# A minibinder at the edge of a MutT sheet

The target was the DNA mismatch repair protein MutT from Gemmatimonadota, or possibly one domain of it: MANRSLREVARLVLLDANGSILLVRYRDERPGRPSSYWAPPGGALEQSETHRAAAARELREETGLNADIGAELWQRSFDVDLGQGPVHQVERYFLVRLDVVTPRVANSSPEAICEHRWWSLAELETTPDVVFPDGLAASLASIPTMVNGDAA

The starting design was a 65-residue minibinder: SLEEVGEKIISILRERHKDPEMELLSIEEAPNPDSPDGEMIYVVDVRNSKGETIEFKLPLEFANQ

Modelled complex:
């Protein structure tokens, strides 16, 4: 039916003790794409890897942190052309909660990741910067940890 | 009913995402496989105006907003 290849990605919704999310800044020189954008850390699955295993690996590689991978929050699927023809991309997003506020993170790949930043929901709602995925602030507002008592 | 819950959820999501054309594709009430308690959640698939399919795992309380 569809002739496009499948690309599977795991991403981390990594929240600090105040509910701020860690985003990483990427640069992209491909035509028709923003030259710079923010997105949750993550990446494509390696051979025979589950999404949950990929999330754990990407957490260590992109941030230097070790933490338990929590619940899957969202799955997003869309078509994209990465320069080699259309690809159907499926991304699964896993919650990781930290007990500390804005901990330091290590950059494991300086060529691919320019910087890390902790973003509050308010900052995401007002930023002029490009942030993926689309609607991230609205999606974060739907997470149960905005429920009283647990985080405040 | 689950149909009524779906209508409430899609109305909330349309408002929060500022996407009045967001379409509810399916809703299911299911135990959360990622929770140690196995608490019940809604699994909700939508299509947004940009053509993405999104699956949300929402607490039952989400529909009460």
């Amino acid at each position: 039916m569809a002739n496009r290849s499948l690309r599977e990605v795991a991403r981390l919704v990594l929240l600090d003790a105040n509910g701020s999310i860690l985003l990483v800044r990427y640069r992209d020189e491909r035509p028709g794409r923003p030259s710079s954008y923010w997105a949750p850390p993550g990446g494509a699955l390696e051979q025979s890897e589950t999404h949950r295993a990929a999330a754990a690996r990407e957490l260590r590689e992109e941030t230097g942190l070790n933490a338990d991978i929590g619940a899957e929050l969202w799955q997003r699927s869309f078509d994209v052309d990465l320069g080699q023809g259309p690809v159907h991309q499926v991304e699964r997003y896993f919650l990781v909660r930290l007990d500390v506020v804005t901990p330091r993170v290590a950059n494991s790949s300086p060529e691919a990741i320019c910087e890390h930043r902790w973003w509050s929901l308010a900052e995401l709602e007002t930023t002029p910067d490009v942030v993926f995925p689309d609607g991230l602030a609205a999606s974060l507002a739907s997470i149960p940890t905005m429920v009283n008592g647990d985080a405040a | 009913s689950l149909e009524e819950v779906g209508e409430k959820i899609i109305s909330i999501l349309r408002e929060r995402h500022k996407d009045p054309e967001m379409e509810l594709l399916s809703i299911e009430e299911a135990p959360n496989p990622d929770s140690p308690d196995g608490e019940m959640i809604y699994v909700v698939d939508v299509r947004n105006s940009k053509g993405e399919t999104i699956e949300f795992k929402l607490p039952l309380e989400f529909a009460n907003q």

The site lay along a target strand running from Leu73 to Phe78, with Arg52, Ala71 and Glu72 at one end and a loop and helix spanning Pro133 to Ser142 alongside. The binder's third strand paired with this strand through backbone hydrogen bonds, its loops supplied salt bridges, and its helices met the target helix.

All structures and outcomes here were computed by modelling and assessing the interface, and none was measured. Each mutant was made from the best binder so far, the incumbent, and its mutations were carried forward only if it outranked that design.

## The charged loops and the paired strand

Changing aspartate 34 to asparagine and lysine 50 to histidine appeared to impair predicted binding. The binder's Asp34 had formed a salt bridge with target Arg52, and its Lys50 another with target Asp134. The mutant could not be placed with confidence. Losing full charges at both positions was a plausible cause, though their shares could not be separated.

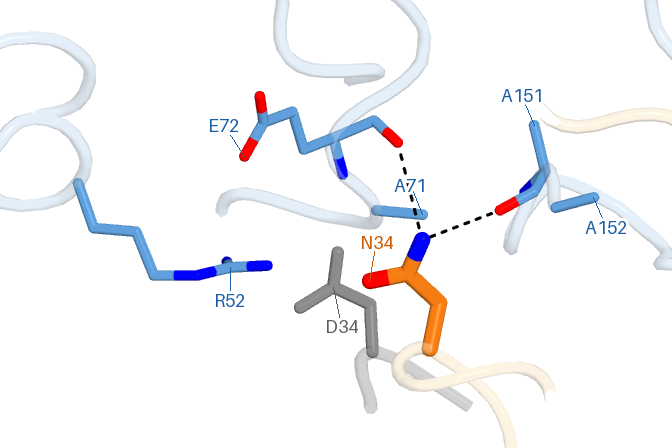
Aspartate 34 to asparagine near target Arg52, Ala71 and Glu72, with the old side chain gray, the new one orange and target residues blue. Each close-up shows one of several predicted models, with close polar atoms joined by dashes; a bond that most other predictions lack is treated as absent in the text.

For lysine 50 to arginine with glutamate 52 to arginine, the predicted outcome was a large loss. No reliable pose emerged. Position 50 stayed positive, but the binder's Glu52 had paired with target Arg76, so reversing its charge may have turned attraction into repulsion.

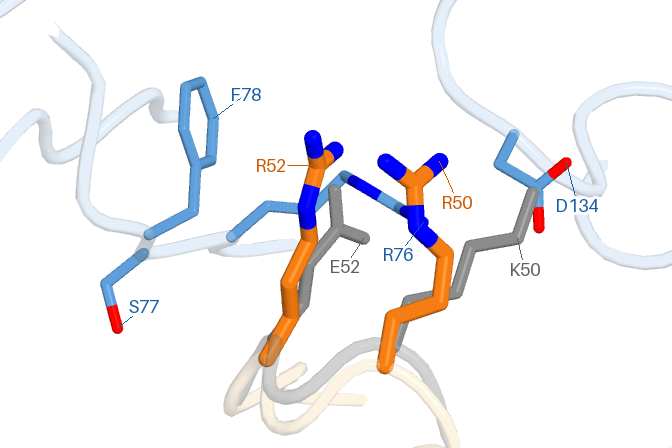
Lysine 50 and glutamate 52, each to arginine, laid onto the earlier pose near target Arg76, Phe78 and Asp134.

The binder was next altered by glutamate 55 to arginine. Its modelled grip tightened, and this mutant became the incumbent. Position 55 kept its backbone hydrogen bond with target Gln75, while the binder's Arg16 gained a hydrogen bond to target Ser142. The local contacts did not explain the gain, although removing an acid near target Glu72 may have helped.

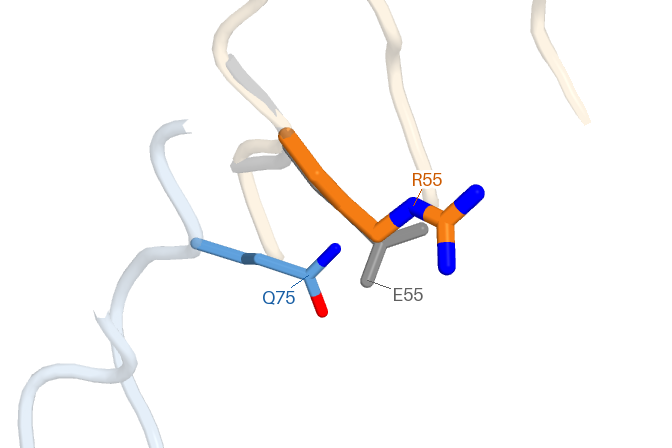
Glutamate 55 to arginine beside target Gln75.

Judged against the incumbent, aspartate 34 to phenylalanine conferred greatly diminished predicted binding. Besides pairing with target Arg52, the aspartate had rested on target Ala71 and hydrogen-bonded to the backbone of target Glu72. A phenyl ring could supply neither polar interaction, and the pose became uncertain. This lone mutation showed how much the model depended on position 34.

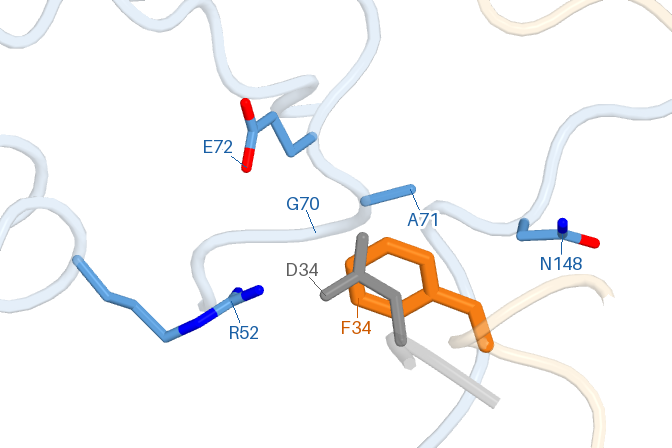
Aspartate 34 to phenylalanine near target Arg52, Ala71 and Glu72.

## The first helix, the loops and the strand's side chains

The model indicated that arginine 16 to alanine with histidine 17 to phenylalanine weakened the interface. Phe17 kept the histidine's contacts with target Ala138 and Ser139 and also reached target Gly135. Ala16, however, only grazed target Ala138 and could not hydrogen-bond to target Ser142. The wider ring contact evidently did not make the pair worthwhile.

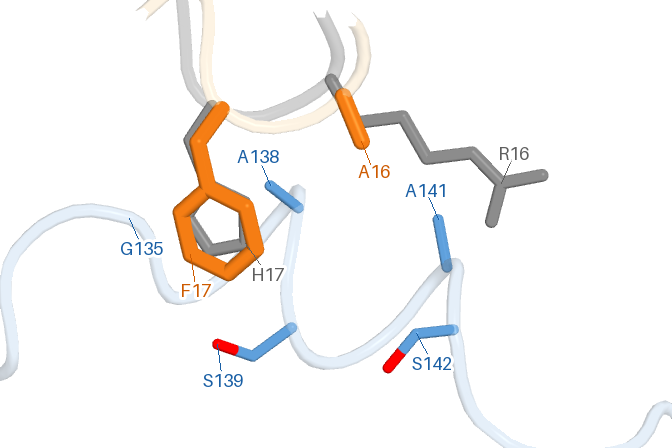
Arginine 16 to alanine and histidine 17 to phenylalanine near target Gly135, Ala138, Ser139 and Ser142.

The mutant carrying aspartate 34 to glutamate and isoleucine 54 to leucine, modelled with the target, seemed a much weaker binder. Glu34 retained the salt bridge and the hydrogen bond but brought its charge close to target Glu72. Leu54 still lay against target Arg76, while the binder's His17 lost touch with target Ser139. Repulsion between the acids may have contributed, but these modest shifts did not fully explain so large a loss.

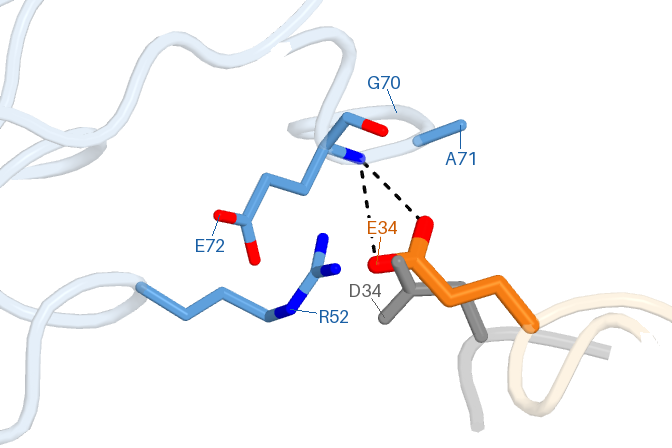
Aspartate 34 to glutamate near target Arg52, Ala71 and Glu72.

Glutamate 52 to glutamine with isoleucine 54 to methionine appeared to impair predicted binding severely. Gln52 lay against target Phe78 but had no salt bridge to target Arg76. Where isoleucine had sat against that arginine, the flexible methionine merely brushed it, along with target Gln75 and Asp134. Arg76 thus lost both a charged partner and a close neighbour.

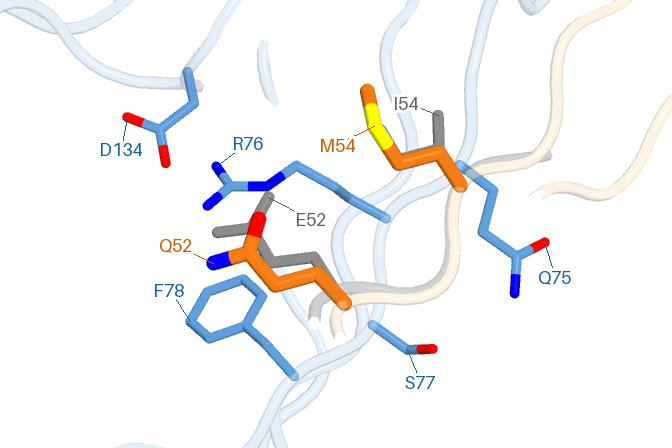
Glutamate 52 to glutamine and isoleucine 54 to methionine near target Gln75, Arg76, Phe78 and Asp134.

With aspartate 34 to arginine and phenylalanine 56 to leucine, the computed outcome was a heavy loss. The model found no dependable placement. The pair put a positive charge where the partner of target Arg52 had been and removed the ring that had rested on target Trp74, and either could have mattered.

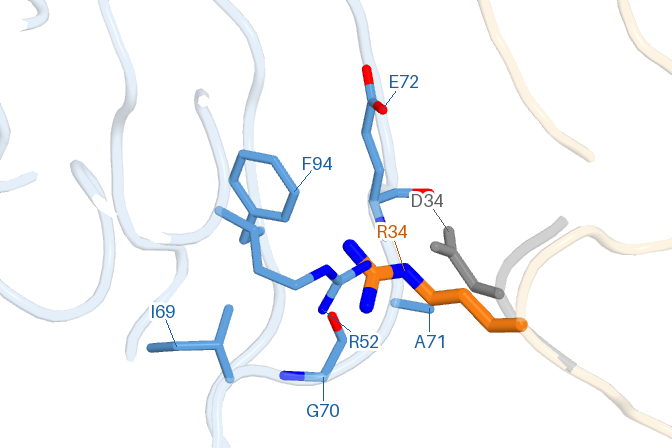
Aspartate 34 to arginine, laid onto the earlier pose near target Arg52, Ala71 and Glu72.

Another mutant combined aspartate 34 to serine with lysine 50 to tyrosine. Its predicted grip loosened sharply, and its pose was unresolved. Both replacements could form hydrogen bonds, but neither carried the charge that had paired with target Arg52 or Asp134, suggesting that polarity alone was not enough.

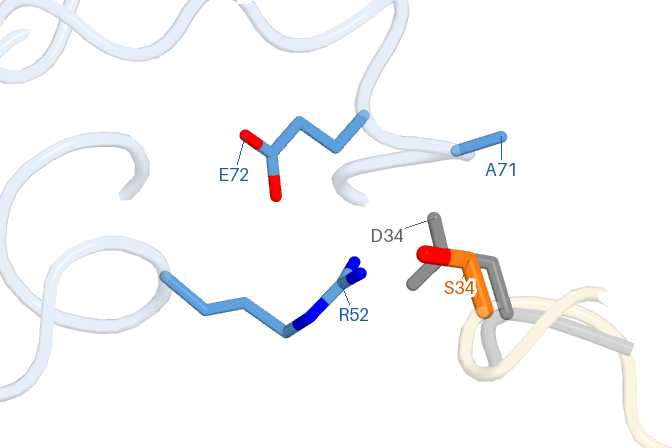
Aspartate 34 to serine, laid onto the earlier pose near target Arg52, Ala71 and Glu72.

Relative to the incumbent, threonine 53 to leucine with phenylalanine 62 to leucine gave far poorer predicted binding. Leu53 kept the backbone hydrogen bond with target Ser77 and added side-chain contact there. Position 62, in the binder's second helix, lost its faint contact with target Ser142, and the binder's His17 left target Ser139. The size of the loss was not evident from these changes.

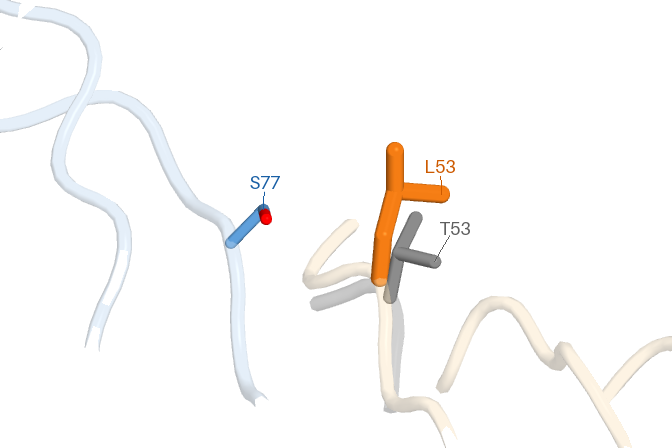
Threonine 53 to leucine beside target Ser77.

## The surface around target Trp74 and the adjoining loop

According to the model, isoleucine 54 to tryptophan with phenylalanine 56 to isoleucine strengthened the interface, and both were carried forward. Ile54 had rested only on target Arg76, whereas Trp54 also reached target Trp74 and Pro133. Ile56 touched target Leu73 and Trp74 lightly, giving up the phenylalanine's firmer contact. The binder's Lys57 exchanged its salt bridge with target Glu72 for a hydrogen bond to that residue's backbone. A broad indole suits aromatic, proline and arginine neighbours, and the smaller residue at 56 may have made room for it, but neither mutation was tested alone.

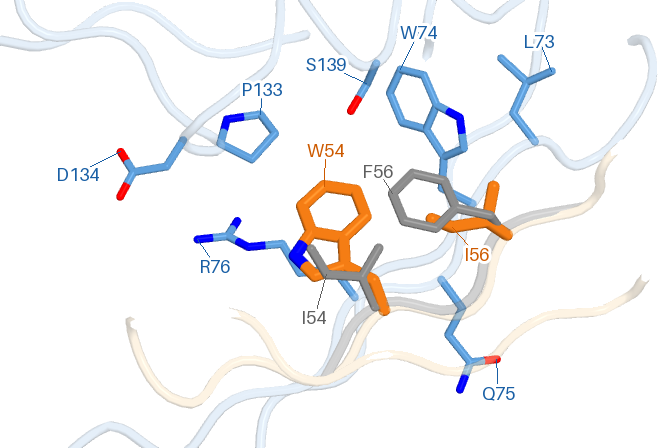
Isoleucine 54 to tryptophan and phenylalanine 56 to isoleucine near target Leu73, Trp74, Arg76 and Pro133.

Modelled in the complex, the mutant with aspartate 34 to tyrosine and isoleucine 56 to methionine seemed a weaker binder. Tyr34 hydrogen-bonded to target Arg52 and lay against it, Ala71 and Glu72, but the salt bridge and the bond to the target backbone were gone. Met56 made the same light contacts as isoleucine. Added bulk probably could not replace the aspartate's polar interactions.

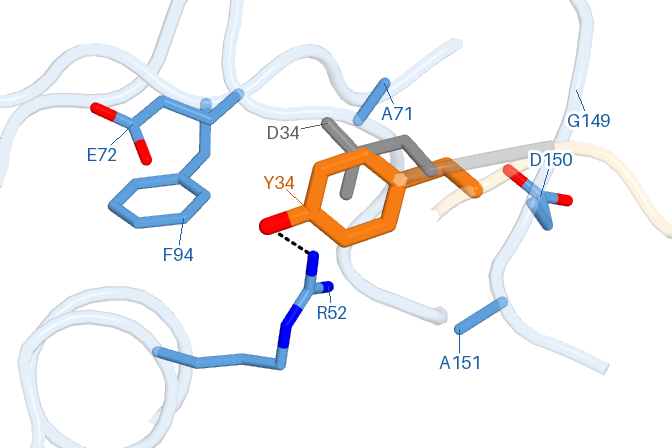
Aspartate 34 to tyrosine near target Arg52, Ala71 and Glu72.

Asparagine 32 to aspartate with arginine 55 to tryptophan appeared to improve predicted binding, and the pair entered the incumbent. Trp55 kept the backbone hydrogen bond with target Gln75 and spread across target Glu72, Trp74 and Gln75. The binder's Lys57 regained a backbone bond with target Leu73, although its His17 lost contact with target Ser139. Position 32 had no lasting target contact before or after, so the new ring was the likelier source of the gain, though this was not isolated.

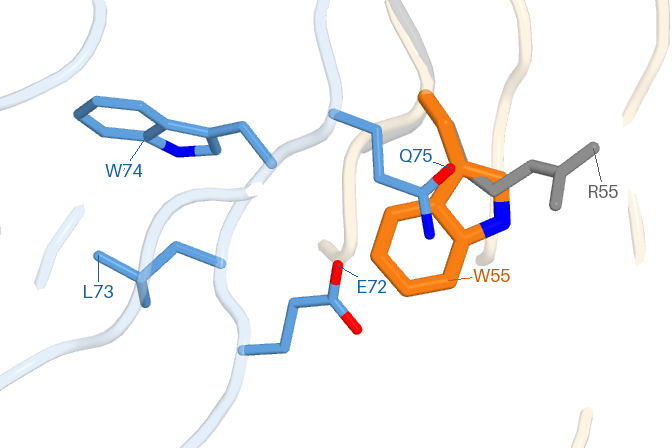
Arginine 55 to tryptophan near target Glu72, Trp74 and Gln75.

## The target's arginines and the margins of the site

The predicted result of aspartate 34 to arginine with glutamate 52 to leucine was a large loss. The complex could not be modelled confidently. Target Arg52 and Arg76 were both deprived of their acidic partners, which probably left the binder poorly anchored at either end of the paired strand.

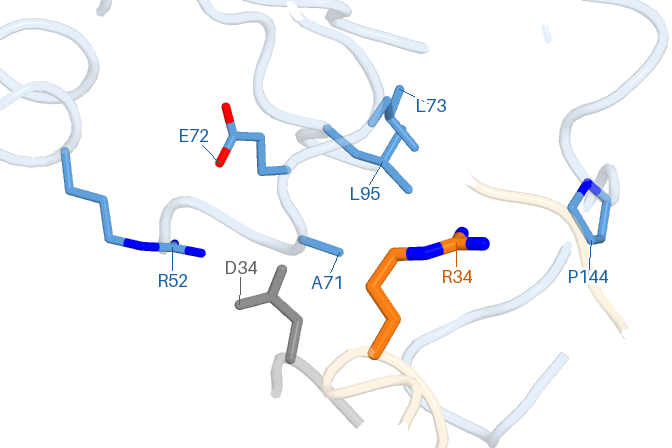
Aspartate 34 to arginine, laid onto the earlier pose near target Arg52, Ala71 and Glu72.

The binder was then altered by glutamate 52 to glutamine alone. Its computed grip loosened. Glutamine, nearly the same shape as glutamate, preserved the contact with target Phe78 but lost the salt bridge with target Arg76. This comparison pointed to the value of the charge itself.

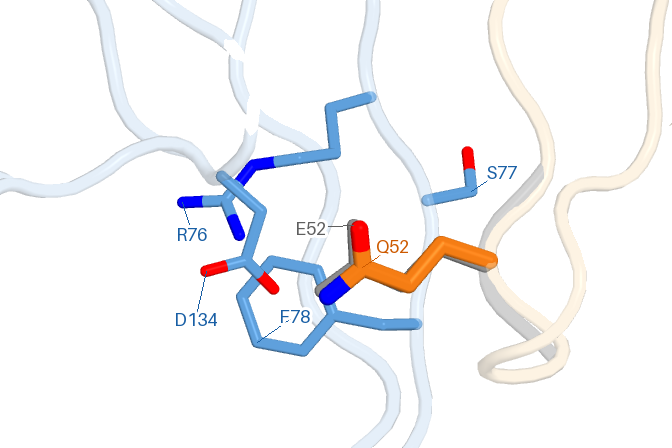
Glutamate 52 to glutamine near target Arg76 and Phe78.

Set against the incumbent, histidine 17 to phenylalanine with threonine 53 to tryptophan greatly reduced predicted binding. Phe17 extended from target Ala138 to Gly135 and Ser139, and Trp53 lay on target Gln75 and Ser77 with its backbone bond intact. Elsewhere, the binder's Arg16 lost its hydrogen bond to target Ser142, and its Lys50 no longer rested on target Asp134. The bulkier residues may have gained contact at the expense of the overall fit.

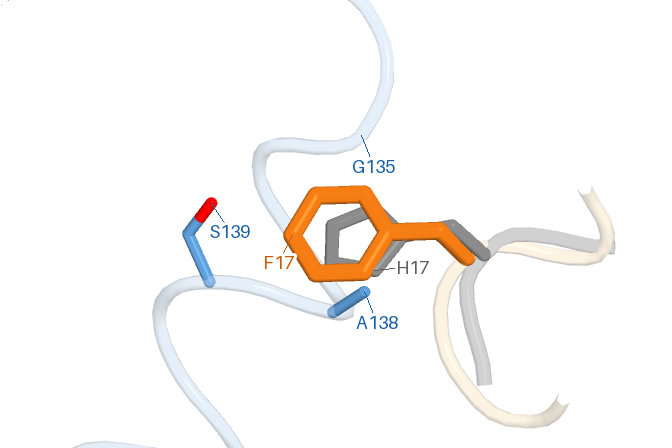
Histidine 17 to phenylalanine near target Gly135, Ala138 and Ser139.

In the model, glutamate 39 to arginine with threonine 53 to aspartate left the interface about as strong as before, and the incumbent stood. Arg39, in a binder loop, only skimmed target Asp150. Asp53 maintained the backbone hydrogen bond with target Ser77, an interaction that did not require threonine's side chain.

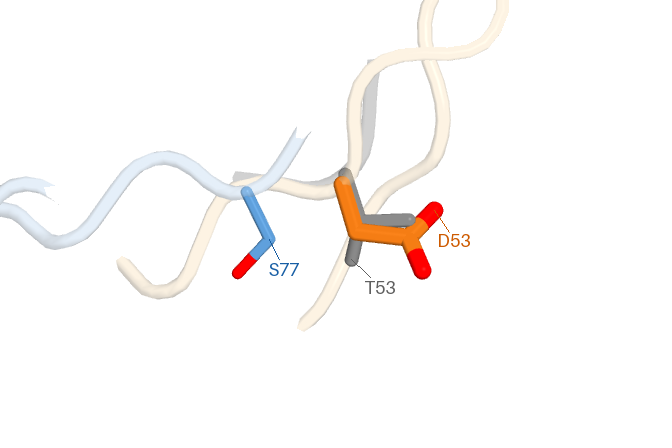
Threonine 53 to aspartate beside target Ser77.

The mutant bearing lysine 50 to tyrosine and phenylalanine 62 to arginine was modelled as a much weaker binder. Tyr50 scarcely met target Asp134, with which lysine had formed a close salt bridge, and Arg62 lost the slight contact with target Ser142. The missing charge pair was the clearest change, though position 62 could also have contributed.

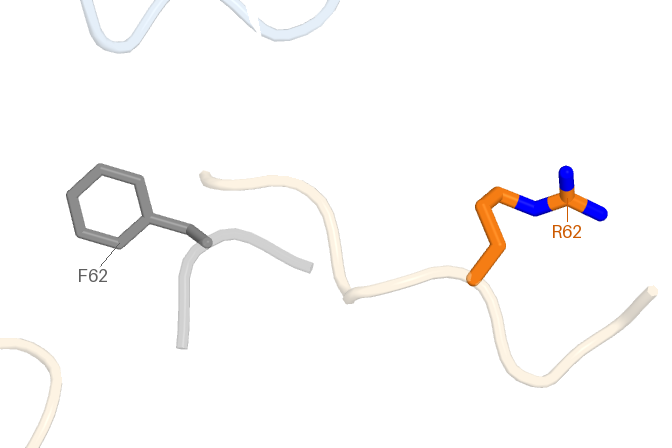
Phenylalanine 62 to arginine, with the old binder laid onto the new pose and no target residue close enough to be drawn.

Glutamate 39 to leucine with isoleucine 56 to serine appeared to impair predicted binding greatly. Position 39 remained without a stable target contact, and Ser56 brushed target Leu73 and Trp74 as isoleucine had. The contacts offered no explanation, although a small polar residue may have suited this hydrophobic surface, or the binder's own fold, poorly.

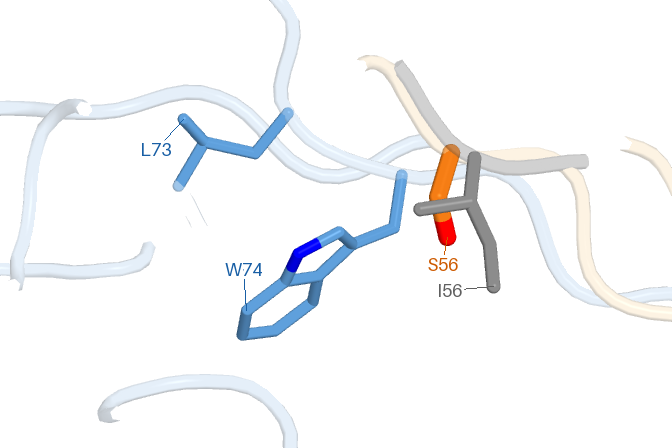
Isoleucine 56 to serine near target Leu73 and Trp74.

## The interface as a whole

The best design differed from the start by Asp32, Trp54, Trp55 and Ile56. It ranked far above the start in predicted binding, and its interface was modelled with confidence: SLEEVGEKIISILRERHKDPEMELLSIEEAPDPDSPDGEMIYVVDVRNSKGETWWIKLPLEFANQ

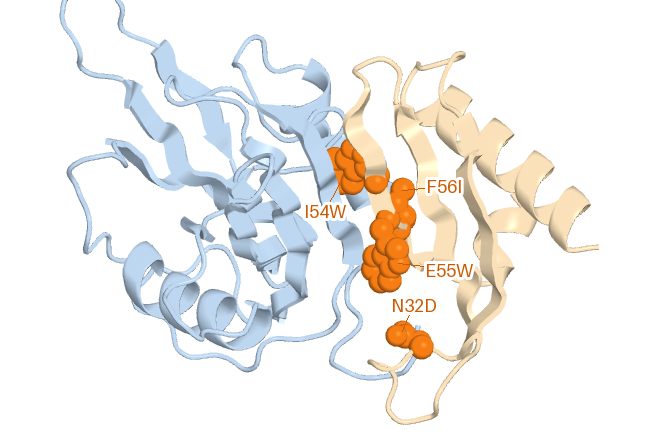
The whole final complex, with the target pale blue, the binder pale orange and side chains that differ from the start as orange spheres.

The predictions favored a binder strand that paired through positions 53, 55 and 57 with the backbone of target Ser77, Gln75 and Leu73. On that strand they favored tryptophans at 54 and 55, lying against target Trp74 and its neighbours, and a hydrophobic isoleucine at 56.

Around this centre they favored matched charges: binder Asp34 for target Arg52, binder Glu52 for target Arg76, and binder Lys50 for target Asp134. The binder's Arg16 and His17 held the target helix at Ser142 and Ala138.

The predictions argued against neutralizing or reversing those charges, and every mutant that replaced Asp34 ranked lower, even the one with glutamate. Phenylalanine at 17, large hydrophobic residues at 53, serine at 56 and replacements of Phe62 also appeared only in poorer mutants, although always alongside another mutation. Extra contact was favored only where the salt bridges to target Arg52, Arg76 and Asp134 and the strand pairing survived, and even then it did not guarantee a predicted gain.